# Side-chain chemistry at the loops of a cyanobacterial iron-sulfur protein

A surface made largely of loops poses a mixed chemical problem: exposed backbone groups lie beside hydrophobic side chains, and a binder that covers them displaces water from both. The target here, a 2Fe-2S iron-sulfur cluster binding domain-containing protein from Cyanophyceae, presents such a surface to an 89-residue helical minibinder. All structures and binding outcomes below come from computation, and none has been measured.

Target sequence: MKTYQIELLNRSQQVITVAEDQFILDGAEAVGLRLPVGCRYGACVTCAARLIVGEVAQPQAVALKPAQVALGYVLLCVAYPRADCQFEVGLESQKDLYVNPFKGSAGHLSSRIGASDGDSK

Starting binder: SRRELRRRMLRLLRELMRELREYERRDPAIREYRDEVERKLRDFIRNVLDYYRDGPTEEEEEFALFDLRYFFDTMIELIERAVEERRRQ

Predicted complex (target, then binder):
Amino acid sequence: MKTYQIELLNRSQQVITVAEDQFILDGAEAVGLRLPVGCRYGACVTCAARLIVGEVAQPQAVALKPAQVALGYVLLCVAYPRADCQFEVGLESQKDLYVNPFKGSAGHLSSRIGASDGDSK
Amino acid sequence: SRRELRRRMLRLLRELMRELREYERRDPAIREYRDEVERKLRDFIRNVLDYYRDGPTEEEEEFALFDLRYFFDTMIELIERAVEERRRQ
């Protein structure tokens, strides 16, 4: 069984070992890490993380659009590693996930982001 | 604050369930999913609030609300596709 090293760049660069047939979120939870989770089956984006280096397979990630995948987004709850990976995880990794929240029909797949407050300073 | 986030998420849940009723009016087959949708939304809210046990920032509150809407929209898309596929059979 092949395993990979998964580094969480914004969690003190912690490294975990995840098997090729194991979801990355499950591997993180097995060593006691607390990461964001919502639905656990690929229909929401709460567990999204940004892949900086590496490769994954996530055929069950139905909540992600191709453009979001192209930006490097991965739903950790349904993603298998296919190489050693480096991720940014948590809310701070998700800023570009919602890049186009204001379009009508596309808005049902995107929420507004970043603009949480340009004027509430 | 976690209390404010909970209040805002429950308010959004009520709005989403009203939106679901609009879908049900157009297609009664969607009503079969009503209880499941509500349970999944409530479970989602609980998981998110548990994650923010130390209190969310304002930015985190906004993302949590967007995530809840996003989840609902995804479920609706999946449900509509399932109903349409069944109707063609």
């Amino acid at each position: 069984m092949k395993t990979y090293q998964i580094e969480l760049l914004n969690r003190s660069q912690q490294v975990i070992t995840v098997a090729e047939d194991q979801f990355i979120l499950d591997g993180a939870e097995a060593v006691g890490l607390r990461l964001p989770v919502g639905c656990r089956y690929g229909a929401c984006v709460t567990c999204a993380a940004r892949l900086i280096v590496g490769e994954v397979a996530q055929p069950q990630a139905v909540a992600l659009k191709p453009a979001q995948v192209a930006l490097g987004y991965v739903l950790l709850c349904v993603a298998y590693p296919r190489a050693d990976c480096q991720f940014e995880v948590g809310l701070e990794s998700q800023k570009d996930l919602y890049v186009n929240p204001f379009k009508g029909s596309a808005g049902h797949l995107s929420s507004r982001i970043g603009a949480s407050d340009g004027d509430s300073k | 604050s976690r209390r404010e986030l909970r209040r805002r998420m429950l308010r959004l849940l009520r709005e989403l369930m009203r939106e679901l009723r609009e879908y049900e009016r157009r297609d009664p087959a969607i009503r079969e999913y009503r209880d499941e949708v509500e349970r999944k939304l409530r479970d989602f809210i609980r998981n998110v609030l548990d994650y923010y046990r130390d209190g969310p920032t304002e930015e985190e509150e906004e993302f949590a609300l967007f995530d809840l809407r996003y989840f609902f929209d995804t479920m609706i898309e999946l449900i509509e596709r399932a109903v349409e596929e069944r109707r063609r059979q």

Each trial makes one edit to the parent sequence, meaning the best design so far, and is judged against it.

## The cysteine-bearing loop

Trial 1, K40L in binder helix 2, leaves predicted binding about unchanged. The lysine lies against target Y41, whereas leucine finds no steady partner. The binder shifts, and its D50 loses a backbone hydrogen bond to target R34. Neither contact appears indispensable here, but the edit offers no advantage and lysine stays.

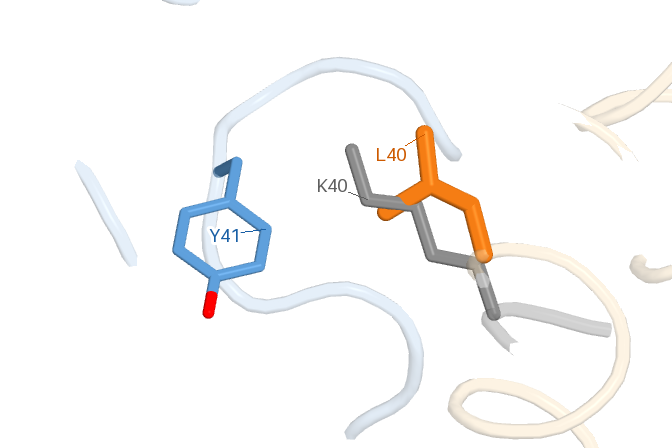
K40L beside target Y41, with the old side chain gray, the new one orange and the target's residues blue. Only one of the repeated predictions is pictured each time, with dashes for its possible hydrogen bonds; some don't hold up in repeat predictions, and the text doesn't count them.

In trial 2, D67I in helix 3 gives a predicted loss. The aspartate hydrogen-bonds to target T46 and Y98. Isoleucine rests against Y98 but has no polar group with which to replace those bonds, which probably explains the cost. The binder also moves, separating its E60 from target L91. Aspartate is retained.

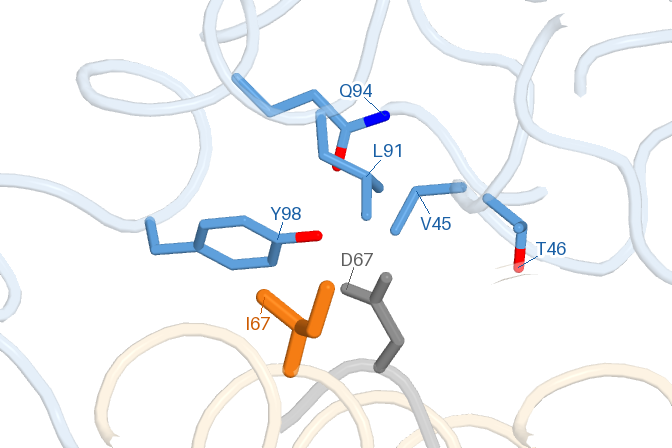
D67I among target V45, T46, L91, Q94 and Y98.

Trial 3 introduces F71H in helix 3, and predicted binding is improved. Phenylalanine sits against target C39, Y41, A43 and C44. Histidine keeps that packing and adds a hydrogen bond to Y41, suggesting that this part of the loop suits a flat ring with polar atoms. As the pose adjusts, binder F63, F66 and D67 also reach target Q94, V99 and C44, respectively. H71 enters the parent sequence.

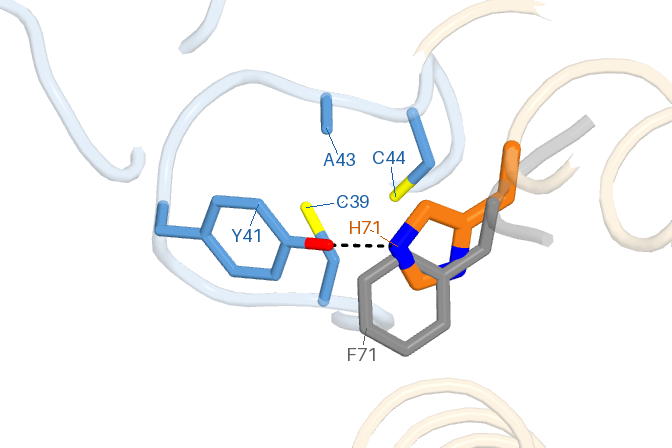
F71H with target C39, Y41, A43 and C44.

F44M in helix 2, trial 4, scores about level with the parent sequence. Phenylalanine covers target G38, C39 and C44, while methionine holds G38 and C44 but releases C39. The binder shifts, and the contacts of its D50, F63 and F66 with target R34, Q94 and V99 lapse. A flexible hydrophobic chain seems an adequate substitute for the ring, but F44 remains.

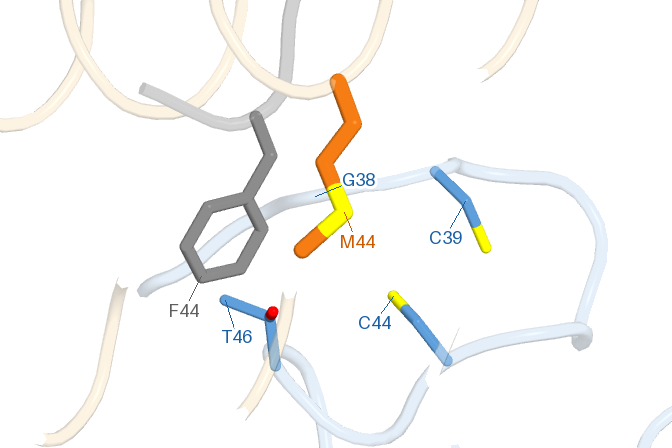
F44M near target G38, C39, C44 and T46.

## The flanks of the site

The predicted effect of trial 5, L78K in helix 3, is negative. Both side chains touch target V62. The pose changes and sheds the same neighboring contacts as in trial 4, where their loss was tolerated, so these alone do not explain the result. A charged amine may simply be a poorer neighbor for valine than a hydrocarbon is. Leucine stays.

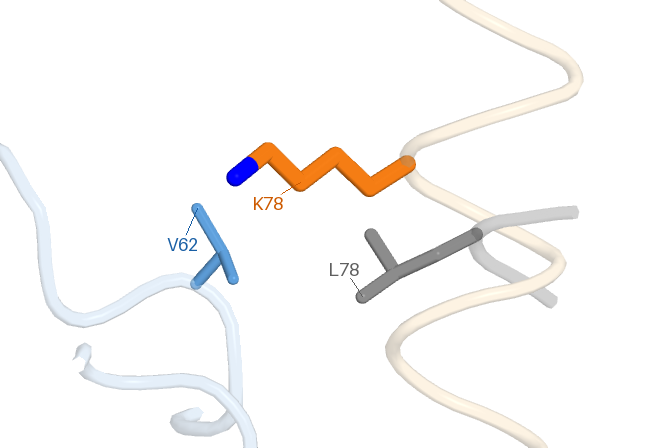
L78K beside target V62.

Y51R in helix 2, trial 6, produces a large predicted loss. The tyrosine lies along target R34, L35 and P36, and its backbone hydrogen-bonds to R34. Arginine only grazes P36 and V37, and binder D50 also loses its bond to R34 in the altered pose. Aromatic rings pack well against proline, so the likely cause is the removal of that broad surface, perhaps compounded by a positive charge near the target's arginine. The edit is discarded.

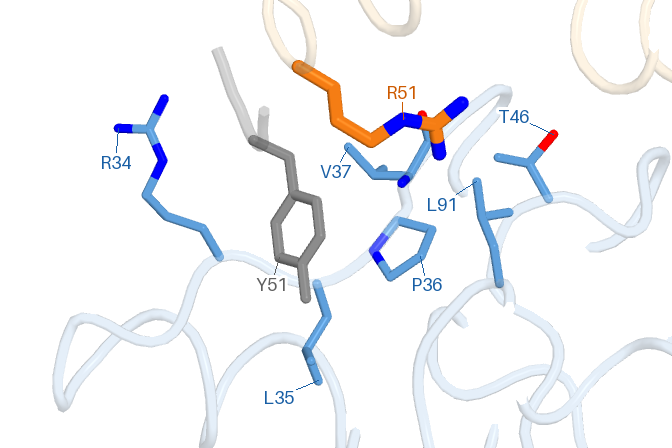
Y51R with target R34, L35, P36, V37, T46 and L91.

## The face of helix 3

Trial 7, D67Q, is predicted to diminish binding sharply. In the current parent sequence, the aspartate nestles against target C44, V45 and T46, hydrogen-bonding to the backbone of V45 and T46 and to the T46 side chain. Glutamine makes only glancing contact with T46, L91, Q94 and Y98, and helix 2 loses some packing as the binder moves. Polarity alone is apparently insufficient: a longer, neutral amide does not reproduce the fit of the short carboxylate. D67 is kept.

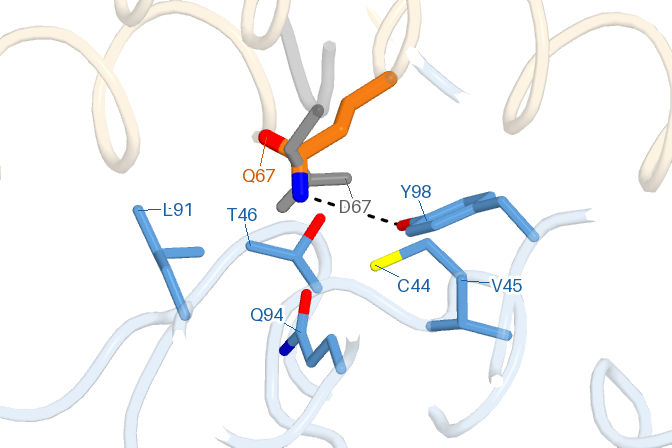
D67Q among target C44, V45, T46, L91, Q94 and Y98.

With F63Y in trial 8, predicted binding is essentially unchanged. Phenylalanine touches target V45, L91, Q94 and Y98, while tyrosine retains only Y98. In the shifted pose, binder D67 loses part of its hold on the loop, but binder Y52 reaches target L91 and binder H71 bonds to the backbone of target A43. These additions may offset the losses. Phenylalanine is carried forward.

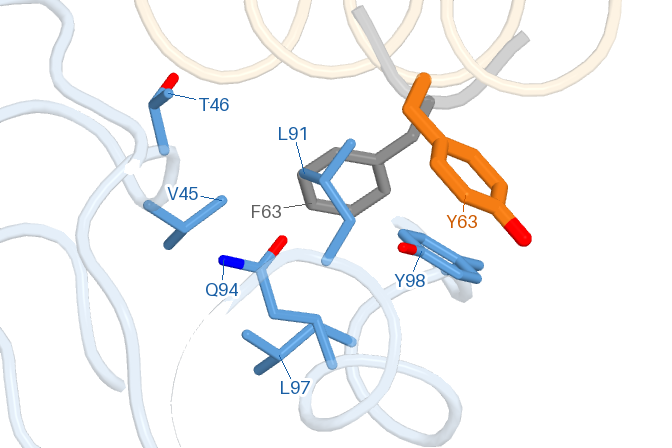
F63Y with target V45, T46, L91, Q94, L97 and Y98.

Y70F, trial 9, brings neither a clear predicted gain nor a clear loss. Tyrosine packs against target V45, A63, P101 and F102 and hydrogen-bonds to the A63 backbone. Phenylalanine preserves the V45 and A63 packing alone, and the binder shifts, breaking a salt bridge between its E77 and target K65. The ring therefore seems to matter more than its hydroxyl. The parent sequence keeps Y70.

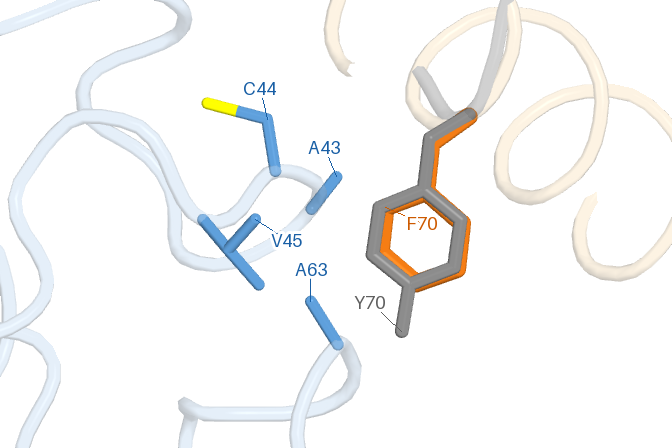
Y70F near target A43, C44, V45 and A63, with the old binder laid onto the new pose.

Trial 10, T74I, scores above the parent sequence. Threonine touches target A43 and hydrogen-bonds to its backbone. Isoleucine gives up the bond but packs against both A43 and A63, and a larger nonpolar group plausibly suits these alanines. Binder H71 now bonds to the A43 backbone, possibly making up for the missing hydroxyl. A salt bridge also forms between binder E59 and target K95, while that between binder E77 and target K65 disappears. I74 joins H71 in the parent sequence.

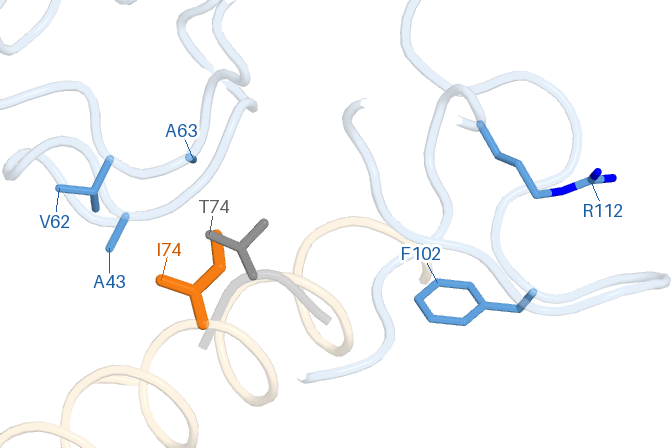
T74I with target A43, V62, A63, F102 and R112.

For E77D in trial 11, the predicted effect is neutral. By now the glutamate has no steady contact with the target, and aspartate merely brushes target R112. Shortening a largely unengaged side chain while preserving its charge would be expected to matter little. E77 remains.

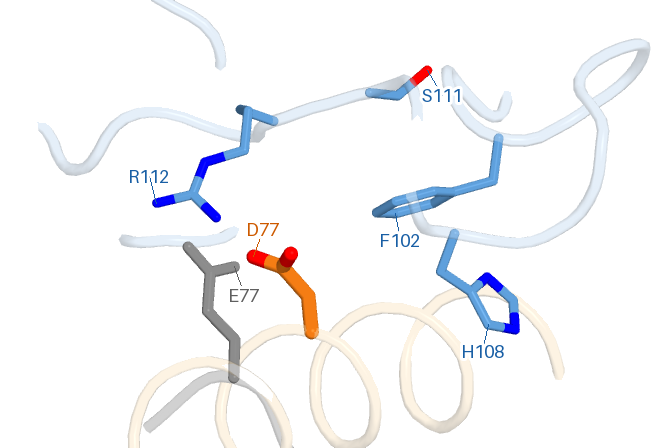
E77D near target F102, H108, S111 and R112.

Predicted binding is reduced by F66H in trial 12. Phenylalanine lies against target Y98 and F102, whereas histidine keeps only Y98. The pose shifts, separating binder E59 from target K95 and binder D67 from target C44. Unlike at binder position 71, histidine gains no hydrogen bond here, so it probably gives up hydrophobic surface for no return. F66 stays.

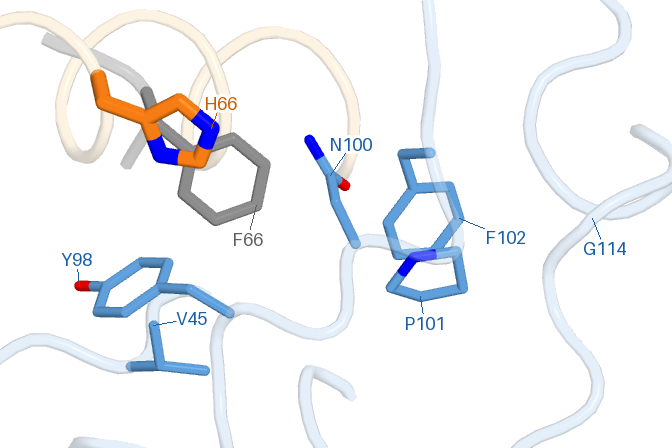
F66H with target V45, Y98, N100, P101, F102 and G114.

D67E, trial 13, scores far below the parent sequence. Glutamate still touches and hydrogen-bonds to target T46, but lacks the aspartate's backbone bonds to V45 and T46 and its packing on C44 and V45. The displaced binder also loses contacts at target R34, L91 and K95. Because the charge is conserved, the extra methylene is the likely problem. Together with the isoleucine and glutamine results, this points to a need for a short side chain that can accept bonds from the loop backbone. Aspartate is again retained.

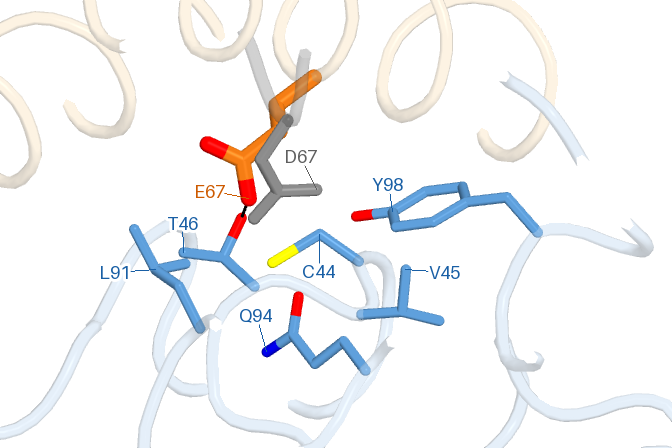
D67E among target C44, V45, T46, L91, Q94 and Y98.

## The periphery of the interface

Trial 14, D54E in the loop after binder helix 2, makes no appreciable difference to predicted binding. Neither acid contacts the target steadily, although neighboring binder R53 stops packing against target R34. The lengthening that is so costly at position 67 seems harmless where there is no partner to fit. D54 is kept.

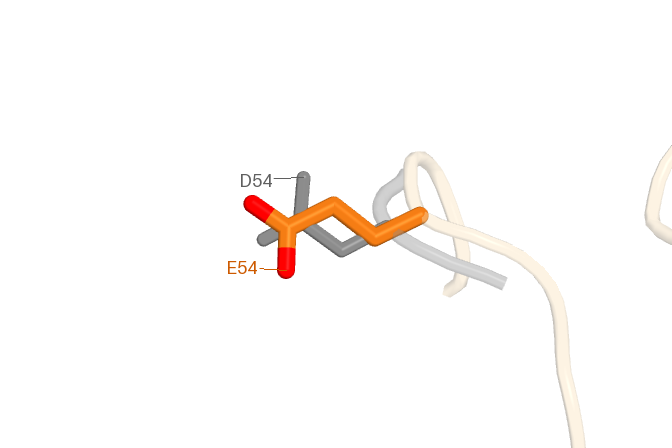
D54E, with no target residue close enough to be drawn.

K40M in trial 15 leads to a predicted loss. Methionine, like lysine, rests against target Y41. Elsewhere, binder I74 leaves target A63, and binder E59 trades its salt bridge with target K95 for packing on L91. Since leucine removed the same charge without penalty in an earlier parent sequence, neither the charge nor the local contacts give a clear explanation. Lysine remains.

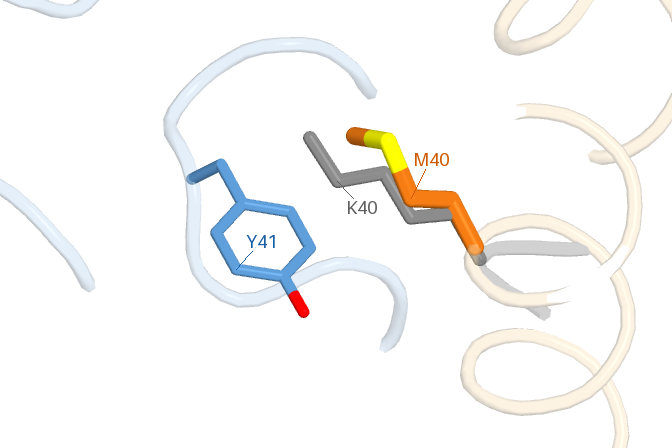
K40M beside target Y41.

Trial 16, L68Q in helix 3, is predicted to boost binding. Neither leucine nor glutamine has a steady target contact. The pose shifts, binder E59 moves from target K95 to L91, and binder H71 loses its bond to the target A43 backbone. These changes do not account for the gain, which may arise indirectly from how the helix sits. Q68 is adopted.

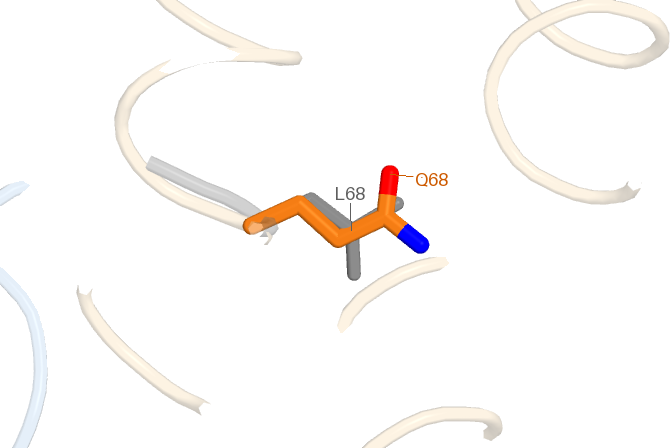
L68Q, with no target residue near enough to be shown.

## The assembled interface

The best design combines F71H, T74I and L68Q. Its predicted binding is far better than that of the starting binder, and its interface is modelled with confidence.

Final binder: SRRELRRRMLRLLRELMRELREYERRDPAIREYRDEVERKLRDFIRNVLDYYRDGPTEEEEEFALFDQRYHFDIMIELIERAVEERRRQ

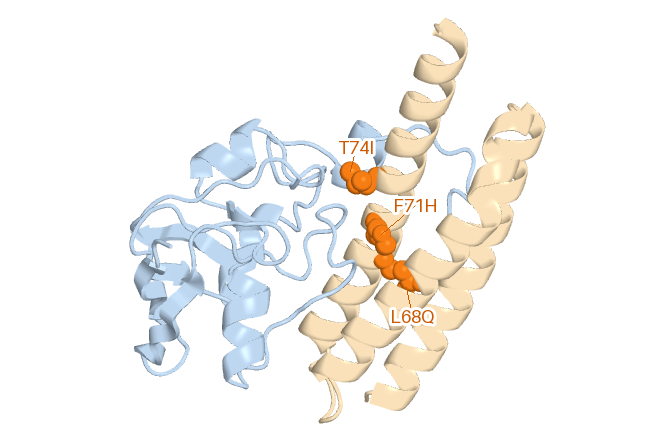
The whole final complex, with the target pale blue, the binder pale orange and the side chains that differ from the start as orange spheres.

The predictions favor a binder that places precisely fitted polar groups among hydrophobic contacts. Binder position 67 is the most clearly constrained, calling for aspartate against the backbone of target V45 and T46. Position 71 favors histidine, which covers the cysteine-bearing loop and bonds to target Y41. Position 51 favors tyrosine along target R34 to P36, position 66 phenylalanine against target Y98, and position 74 isoleucine across target A43 and A63. Glutamine is preferred to leucine at position 68, for reasons the contacts leave open.

There is more latitude at binder positions 63 and 70, where either phenylalanine or tyrosine serves, at 44, which accepts methionine, and at 54 and 77, where either acid will do. The predictions argue against a longer or nonpolar side chain at 67, arginine at 51, histidine at 66, lysine at 78 and methionine at 40. Overall, they favor polar atoms where the target offers a partner at the right distance, and nonpolar surface where it presents alanine, valine or proline.